# Side-chain edits to a nanobody directed at a bacterial cytochrome c

The target is cytochrome c from a Campylobacterales bacterium, possibly a single domain of it: MKCSTKKITGIMLFLLCTVNTFAASGAELAKKLNLNAGDKASRQWERVFSSSDKLKEIGAAGLSDGEKSALKAYLIDHAADSDKPAAAGK

The starting binder is a nanobody (VHH): QVKLEESGGGLVQAGGSLRLSCAASGSIDSIEDIGWFRQAPGKEREFVADIDWDDGRAYYADSVKGRFTIYRDNYKNTVYLQMNSLKPEDTAVYYCNAFVENSFPLYWGQGTQVTVSS

Computed backbone of the complex, before any changes:
Amino acid sequence: MKCSTKKITGIMLFLLCTVNTFAASGAELAKKLNLNAGDKASRQWERVFSSSDKLKEIGAAGLSDGEKSALKAYLIDHAADSDKPAAAGK
Amino acid sequence: QVKLEESGGGLVQAGGSLRLSCAASGSIDSIEDIGWFRQAPGKEREFVADIDWDDGRAYYADSVKGRFTIYRDNYKNTVYLQMNSLKPEDTAVYYCNAFVENSFPLYWGQGTQVTVSS
Repeated sequence: MKCSTKKITGIMLFLLCTVNTFAASGAELAKKLNLNAGDKASRQWERVFSSSDKLKEIGAAGLSDGEKSALKAYLIDHAADSDKPAAAGK
Repeated sequence: QVKLEESGGGLVQAGGSLRLSCAASGSIDSIEDIGWFRQAPGKEREFVADIDWDDGRAYYADSVKGRFTIYRDNYKNTVYLQMNSLKPEDTAVYYCNAFVENSFPLYWGQGTQVTVSS
């Protein structure tokens, strides 16, 4: 069985070169929208991105799908229950 | 639309136990989860635990795993945080919050003080 993980890692590195712009955009989008990832747990951020009303309230309704994905990934990666939470309440 | 009332805080010696309550009223059918955060003076607010309203799945911060238990009362609209083996570093104001459908802001309670003396 070829482990797609190693080829996926190689392909993902090539795709990550093209997607690195989106990852950088996540942190910048959070800053622009004045969102503190540490204010919510990962599951609460998931609920935000599953609700058009919540997305509208944070000013994210007009973002492209790529921008929403980058923002969501950043917020979850730094959520209050993550390994590297952003500072809460700042 | 949702109102939360915390209770159960107080003074306790290290090694002791307390049970906090978070009673929800109002539009409780829209609640998605209830969580607990805490904040000690001069420190950042930190996550403690949360519970999914519908299926009861609980999540805990590493610092409280094995000592704290979050659960809901099936007959009351109340979530409890049972805190055992308390340490002085657990001293903080504990806040419950609710995440509800179709709203971004968390609904917060007023907070309840927990003080653990050595």

Residues are numbered sequentially along each chain, without an antibody numbering scheme. All structures and binding outcomes here are model predictions, and experiments might show otherwise.

The site is largely helical. Target Arg43, Arg47 and Lys54 present positive charges, which the starting binder meets with Glu32 and Asp33 from its first complementarity-determining region (CDR1) and Asp50 and Asp52 from CDR2. CDR3 lies against a surface that includes target Lys40, Trp45, Val48 and Ile58, while framework residues Phe37 and Phe47 rest near target Ala80. Each trial edits the best design so far, called the template, and is judged against it.

Trial 1. Scoring Asp33Gly suggests much poorer binding to the target. In the template, this CDR1 aspartate forms a hydrogen bond with target Gln44 and a salt bridge with target Arg47. Glycine has no side chain to do either, which may explain the loss in this setting, although the variant cannot be placed reliably on the target.

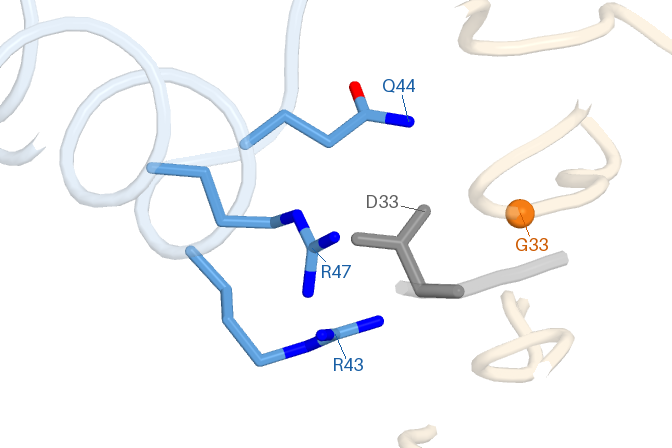
Asp33Gly beside target Arg43, Gln44 and Arg47, with the old side chain in gray, the new residue in orange and target residues in blue. The close-ups each come from a single predicted structure, whose polar contacts are dashed; the text follows the consensus of the predictions, so the two can differ.

Trial 2. Asn102Gly yields a binder predicted to grip the target far less firmly than the template does. The CDR3 asparagine rests against target Asp53, and no dependable complex emerges with glycine. Removing that contact and making the loop more flexible are both plausible causes.

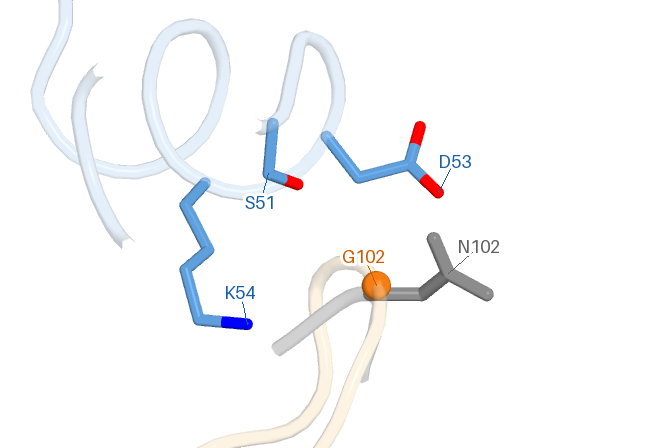
Asn102Gly, overlaid on the template's pose, near target Ser51, Asp53 and Lys54.

Trial 3. Arg57Ser and Val100Glu, placed together in the template, seem strongly unfavorable to predicted binding. Binder Arg57 in CDR2 only grazes target Arg43, and Val100 in CDR3 has a backbone hydrogen bond to target Lys54. Glutamate could in principle keep that bond, and with the variant's placement uncertain, the contacts do not explain the result.

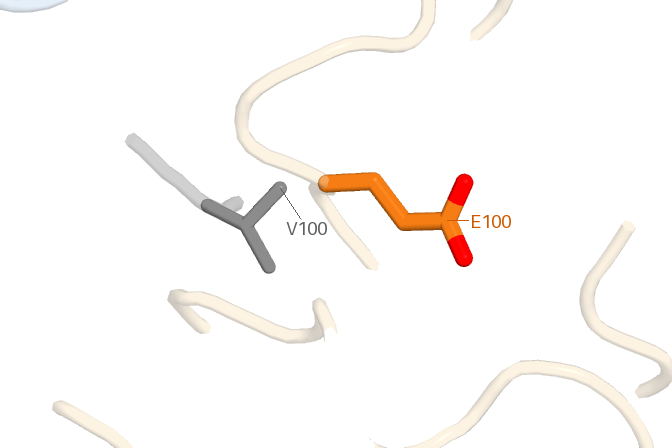
Val100Glu, with no target residue near enough to be drawn.

Trial 4. Benchmarked against the template, the Glu32Asp variant ranks far lower for predicted binding. Glu32 lies against target Arg47, has a backbone hydrogen bond to it and forms a salt bridge with target Lys54. Aspartate keeps the charge but is one methylene shorter, so reach may matter, though there is no trustworthy structure to confirm this.

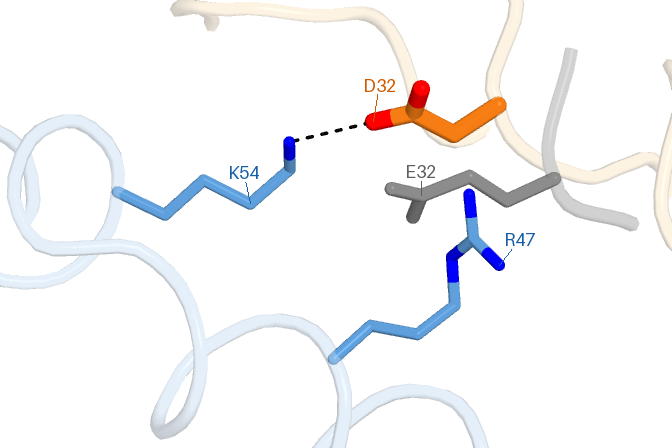
Glu32Asp with target Arg47 and Lys54.

Trial 5. The variant carrying Asn102Met and Ser103Trp is modelled to bind the target worse. These CDR3 positions supply the contact with target Asp53 and a backbone hydrogen bond to target Lys54. Larger, more hydrophobic side chains may suit this charged surface poorly, but the new arrangement is unresolved and neither edit can be singled out.

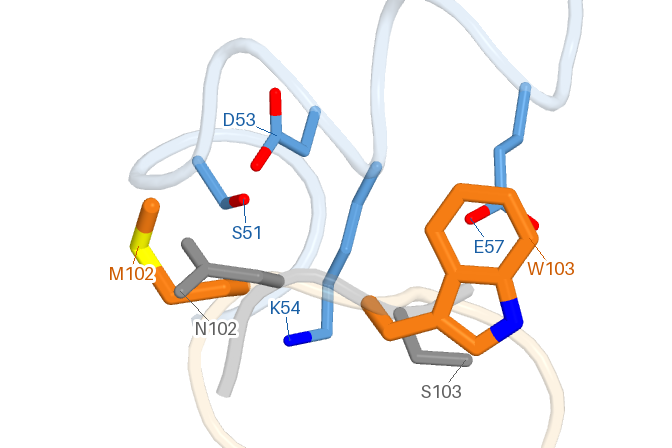
Asn102Met and Ser103Trp, overlaid on the template's pose, near target Ser51, Asp53, Lys54 and Glu57.

Trial 6. After Phe104Tyr and Pro105Ser, the binder is expected to bind tighter, and this variant replaces the starting design as the template. The CDR3 ring at 104 stays among target Lys40, Trp45, Val48, Glu57 and Ile58, trades contact with Lys54 for Leu35, and gains backbone and side-chain hydrogen bonding to Lys40. Binder Phe37 also reaches target Lys40. Position 105 only brushes target Glu57 before and after, yet replacing proline could let the loop settle differently, so either edit may be responsible.

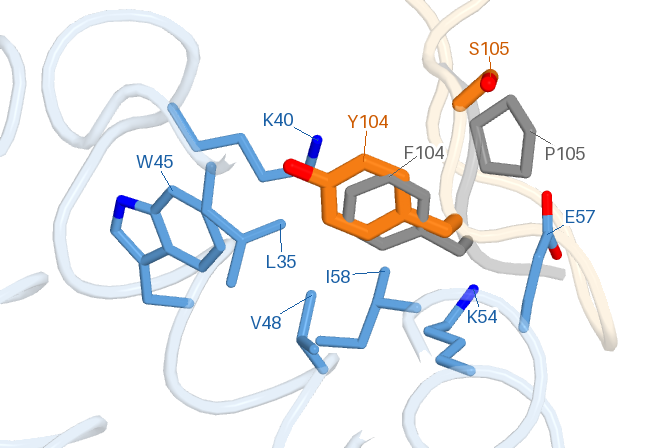
Phe104Tyr and Pro105Ser among target Leu35, Lys40, Trp45, Val48, Lys54, Glu57 and Ile58.

Trial 7. Evaluating Glu32Asp with Asn102Trp suggests much poorer binding in the model, which finds no convincing placement. The edits shorten the side chain that pairs with target Lys54 and put a bulky ring where asparagine meets target Asp53. Glu32Asp is already costly alone in trial 4, so the tryptophan's share is unknown.

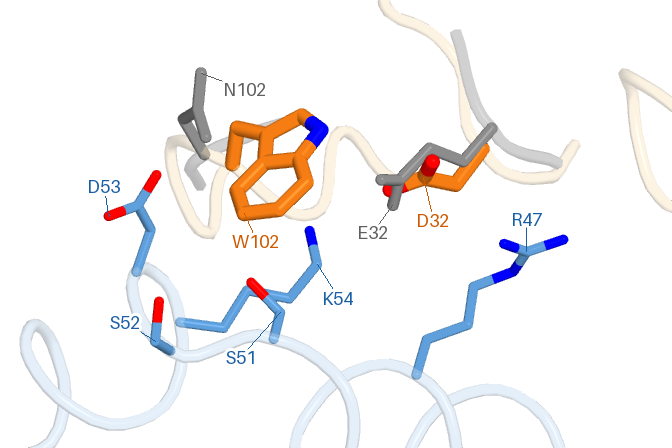
Glu32Asp and Asn102Trp, overlaid on the template's pose, near target Arg47, Asp53 and Lys54.

Trial 8. Phe99Asp gives a binder computed to hold the target far more firmly, and the edit is carried forward. The CDR3 phenylalanine lies against target Lys40, Gln44, Arg47, Val48 and Lys54, a mostly polar and positive neighborhood. Aspartate still touches Gln44 and forms salt bridges with Arg47 and Lys54. Charge pairing apparently outweighs the loss of the ring's packing, of backbone hydrogen bonds at binder Glu32 and Ser103, and of the contact between binder Phe37 and target Lys40.

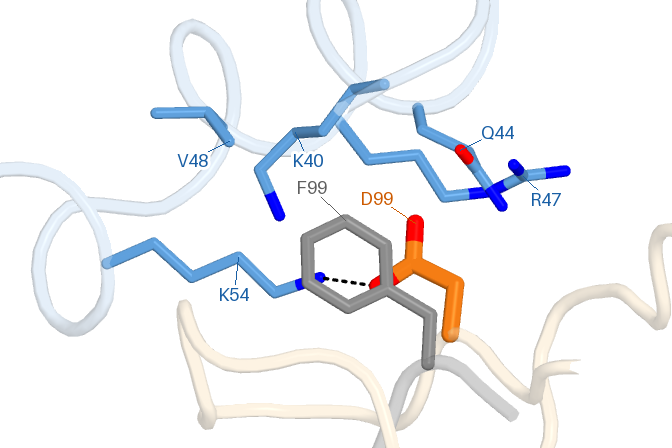
Phe99Asp among target Lys40, Gln44, Arg47, Val48 and Lys54.

Trial 9. It seems that Asp99Asn, placed in the new template, is unfavorable to predicted binding. Asparagine is similar in size but neutral, and the salt bridges give way to a hydrogen bond with target Lys54. The backbone bonds at binder Glu32 and Ser103 return without making up the difference, which supports the inference that charge matters at 99.

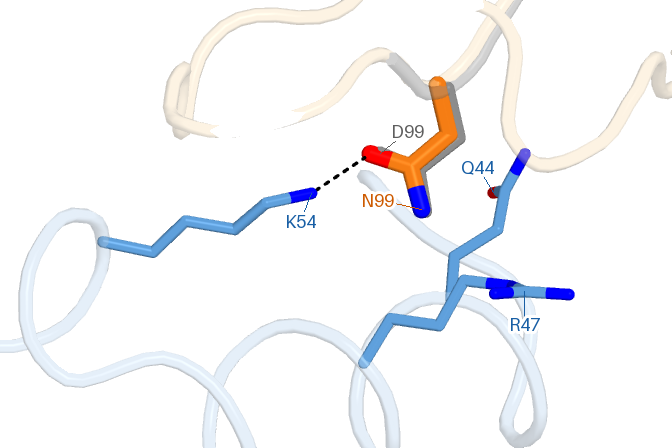
Asp99Asn with target Gln44, Arg47 and Lys54.

Trial 10. Set against the template, the variant with Asp52Arg and Asp99Glu ranks far lower for computed binding. Glu99 preserves the salt bridges to target Arg47 and Lys54, whereas Arg52 in CDR2 loses the bridge to Arg47 and finds no lasting partner. Binder Asp33 also loses its hydrogen bond to target Gln44. The charge reversal is the likelier cause, although it is not tested alone.

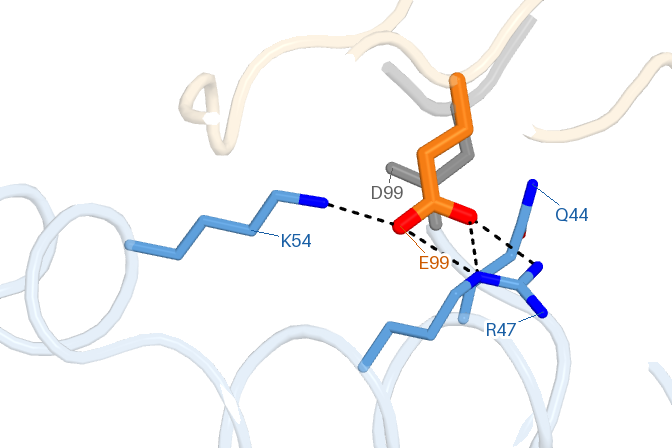
Asp99Glu with target Gln44, Arg47 and Lys54.

Trial 11. The Tyr104Ser variant is predicted to bind the target much worse. Serine keeps the backbone hydrogen bonds to target Lys40 and Glu57 and adds a side-chain bond to Glu57, but no longer reaches Leu35, Trp45, Val48 or Ile58. Polar bonding appears to be a poor substitute for filling this hydrophobic pocket.

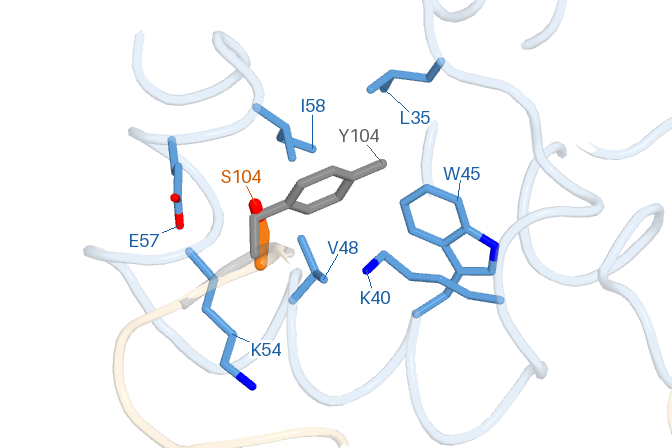
Tyr104Ser among target Leu35, Lys40, Trp45, Val48, Lys54, Glu57 and Ile58.

Trial 12. After Asp33Tyr and Asp52Thr, the binder is expected to bind far more loosely. Tyr33 lies against target Arg43 and Arg47, and Thr52 just grazes Arg43, but each position gives up its salt bridge to Arg47. Withdrawing this much negative charge probably costs more than a new bridge from binder Glu32 to that arginine restores.

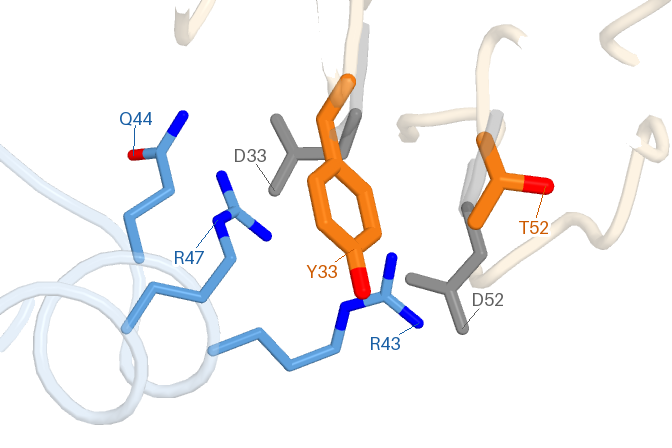
Asp33Tyr and Asp52Thr beside target Arg43, Gln44 and Arg47.

Trial 13. Scoring Asp33Gly with Tyr104Phe predicts better binding, and the pair enters the template. Phe104 keeps the tyrosine's packing and backbone hydrogen bonds, so the hydroxyl looks dispensable. Gly33 scarcely reaches target Arg47, but binder Asp50 switches its salt bridge from Arg43 to Arg47, and binder Asp99 now also rests against Arg47. The contrast with trial 1 may arise because Asp99, absent there, makes Asp33 redundant. Neither edit can claim the gain alone.

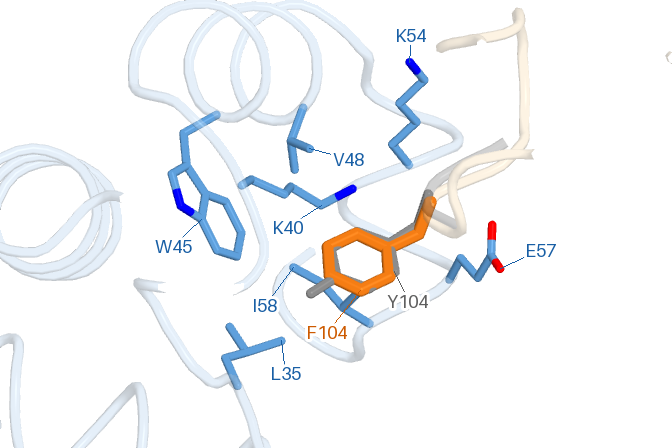
Tyr104Phe among target Leu35, Lys40, Trp45, Val48, Lys54, Glu57 and Ile58.

Trial 14. Tyr59Phe with Leu106Arg yields a binder modelled to grip far less firmly, with no well-defined position on the target. Tyr59 in CDR2 lies against target Arg43 and hydrogen-bonds to it, while Leu106 in CDR3 touches target Gln44. The lost hydroxyl, a new positive charge near a basic surface, or both could be responsible.

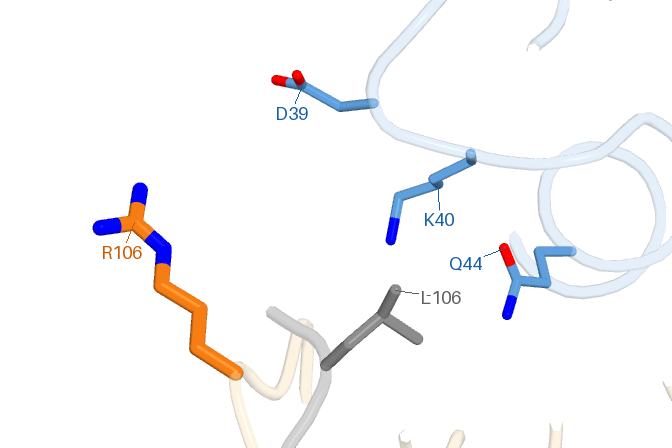
Leu106Arg, overlaid on the template's pose, near target Asp39, Lys40 and Gln44.

Trial 15. Tyr59His and Ser103Val together appear strongly unfavorable to computed binding. Histidine is shorter than tyrosine and may not reproduce its contact with target Arg43. Ser103 only skims target Lys54 and Glu57, though a branched valine could alter the loop. Without a reliable complex, both explanations remain tentative.

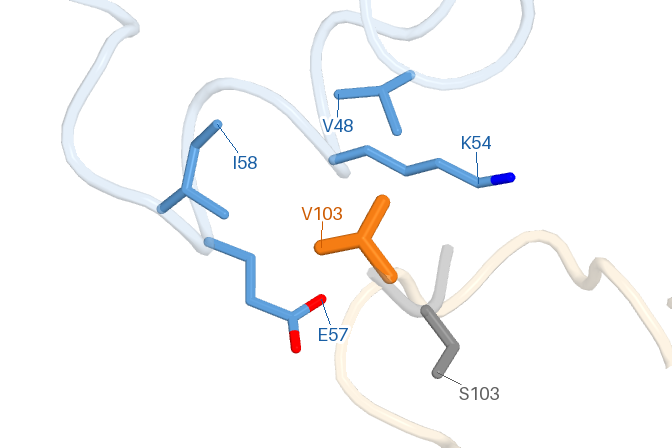
Ser103Val, overlaid on the template's pose, near target Val48, Lys54, Glu57 and Ile58.

Trial 16. Compared with the template, the variant with Asp50His and Asp52Trp ranks far lower for predicted binding. Asp50 pairs with target Arg47, and Asp52 with Arg43 and Arg47. Bulky rings in their place presumably remove the attraction and may crowd the arginines, although the model settles on no credible arrangement.

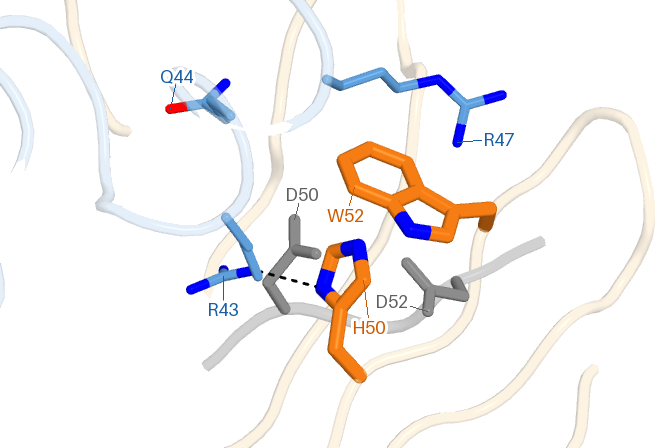
Asp50His and Asp52Trp beside target Arg43, Gln44 and Arg47.

Trial 17. The variant combining Asp52Arg and Tyr59Phe is computed to bind much worse. Arg52 makes only glancing contact with target Arg43 and Arg47, where aspartate forms salt bridges. Phe59 lies against target Arg43 and Asp81 but lacks the hydrogen bond to Arg43. The result echoes trials 10 and 14 without separating the edits.

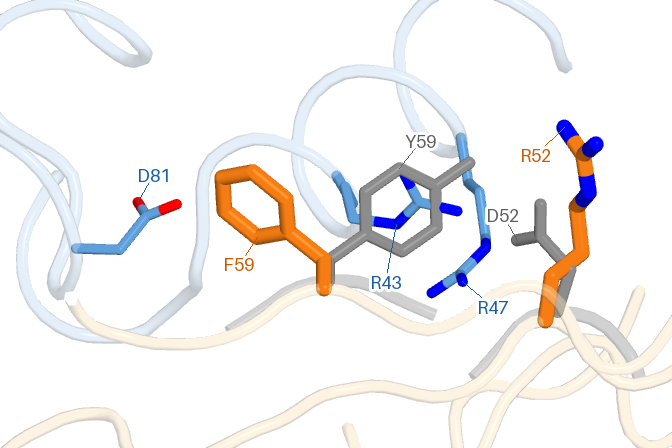
Asp52Arg and Tyr59Phe with target Arg43, Arg47 and Asp81.

Trial 18. After Asn102Tyr and Phe104Gln, binding is expected to be far looser. The binder shifts on the target: Tyr102 loses the contact with Asp53, and Gln104 leaves the hydrophobic pocket for target Asp39. Binder Glu32 loses its bridge to target Lys54 and approaches the like-charged Glu57. Given trial 11, removal of the aromatic anchor is a plausible cause, though Tyr102 may contribute.

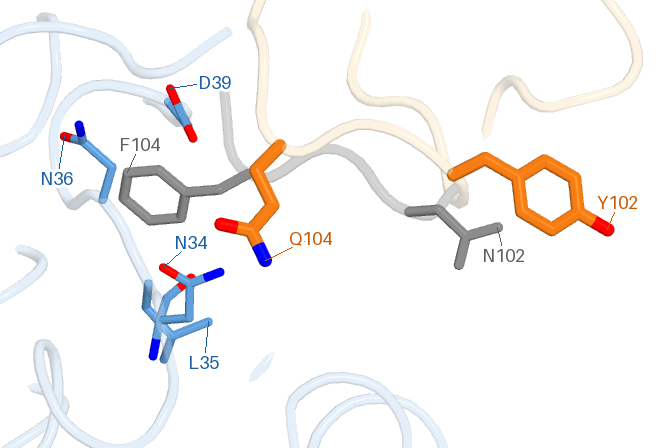
Phe104Gln and Asn102Tyr, with the template overlaid on the new pose, near target Asn34, Leu35, Asn36 and Asp39.

Trial 19. Scoring Asp55Ser suggests essentially unchanged binding in the model, and the template is kept. Neither residue at this CDR2 position makes sustained contact with the target, so negative charge seems to matter mainly where it meets a partner.

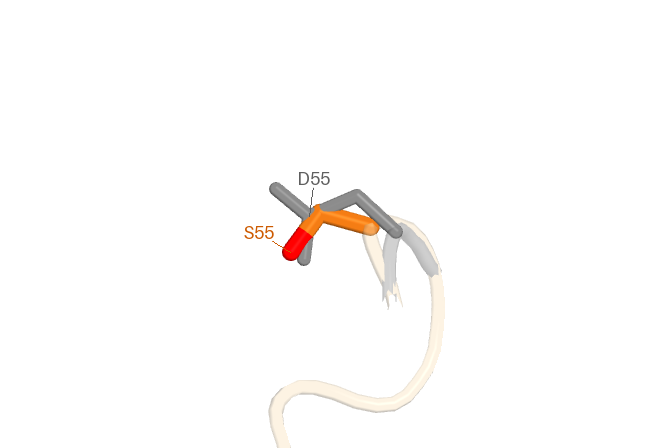
Asp55Ser, with no target residue near enough to be drawn.

The best design overall is the template from trial 13: QVKLEESGGGLVQAGGSLRLSCAASGSIDSIEGIGWFRQAPGKEREFVADIDWDDGRAYYADSVKGRFTIYRDNYKNTVYLQMNSLKPEDTAVYYCNADVENSFSLYWGQGTQVTVSS

It differs from the start by Asp33Gly, Phe99Asp and Pro105Ser, position 104 having returned to phenylalanine. Its predicted binding is far better than that of the start, and its interface is modelled with confidence.

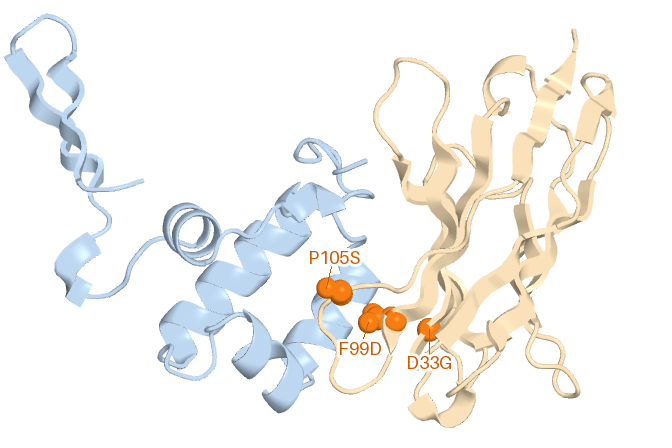
The final complex, with the target in pale blue, the binder in pale orange and the side chains that differ from the start as orange spheres.

The predictions favor a binder that meets target Arg43, Arg47 and Lys54 with well-placed acidic side chains. The clearest cases are aspartate at binder position 99, which outperforms phenylalanine and asparagine, and glutamate rather than aspartate at 32. Asp50, Asp52 and the hydrogen-bonding Tyr59 also appear worth keeping, though that evidence comes from paired edits. At 104 the predictions favor an aromatic ring, phenylalanine or tyrosine, against target Leu35, Trp45, Val48 and Ile58, and at 102 an asparagine beside target Asp53. Framework Phe37 and Phe47 add packing whose importance is untested.

The changes to avoid, on these predictions, are positive charge or bulk in place of the CDR2 acids facing the arginines, a small or polar aliphatic side chain at 104, and glycine at 102. Glycine at 33 depends on context: it is costly in the starting design, yet belongs to the best one, where Asp50, Asp52 and Asp99 all engage target Arg47.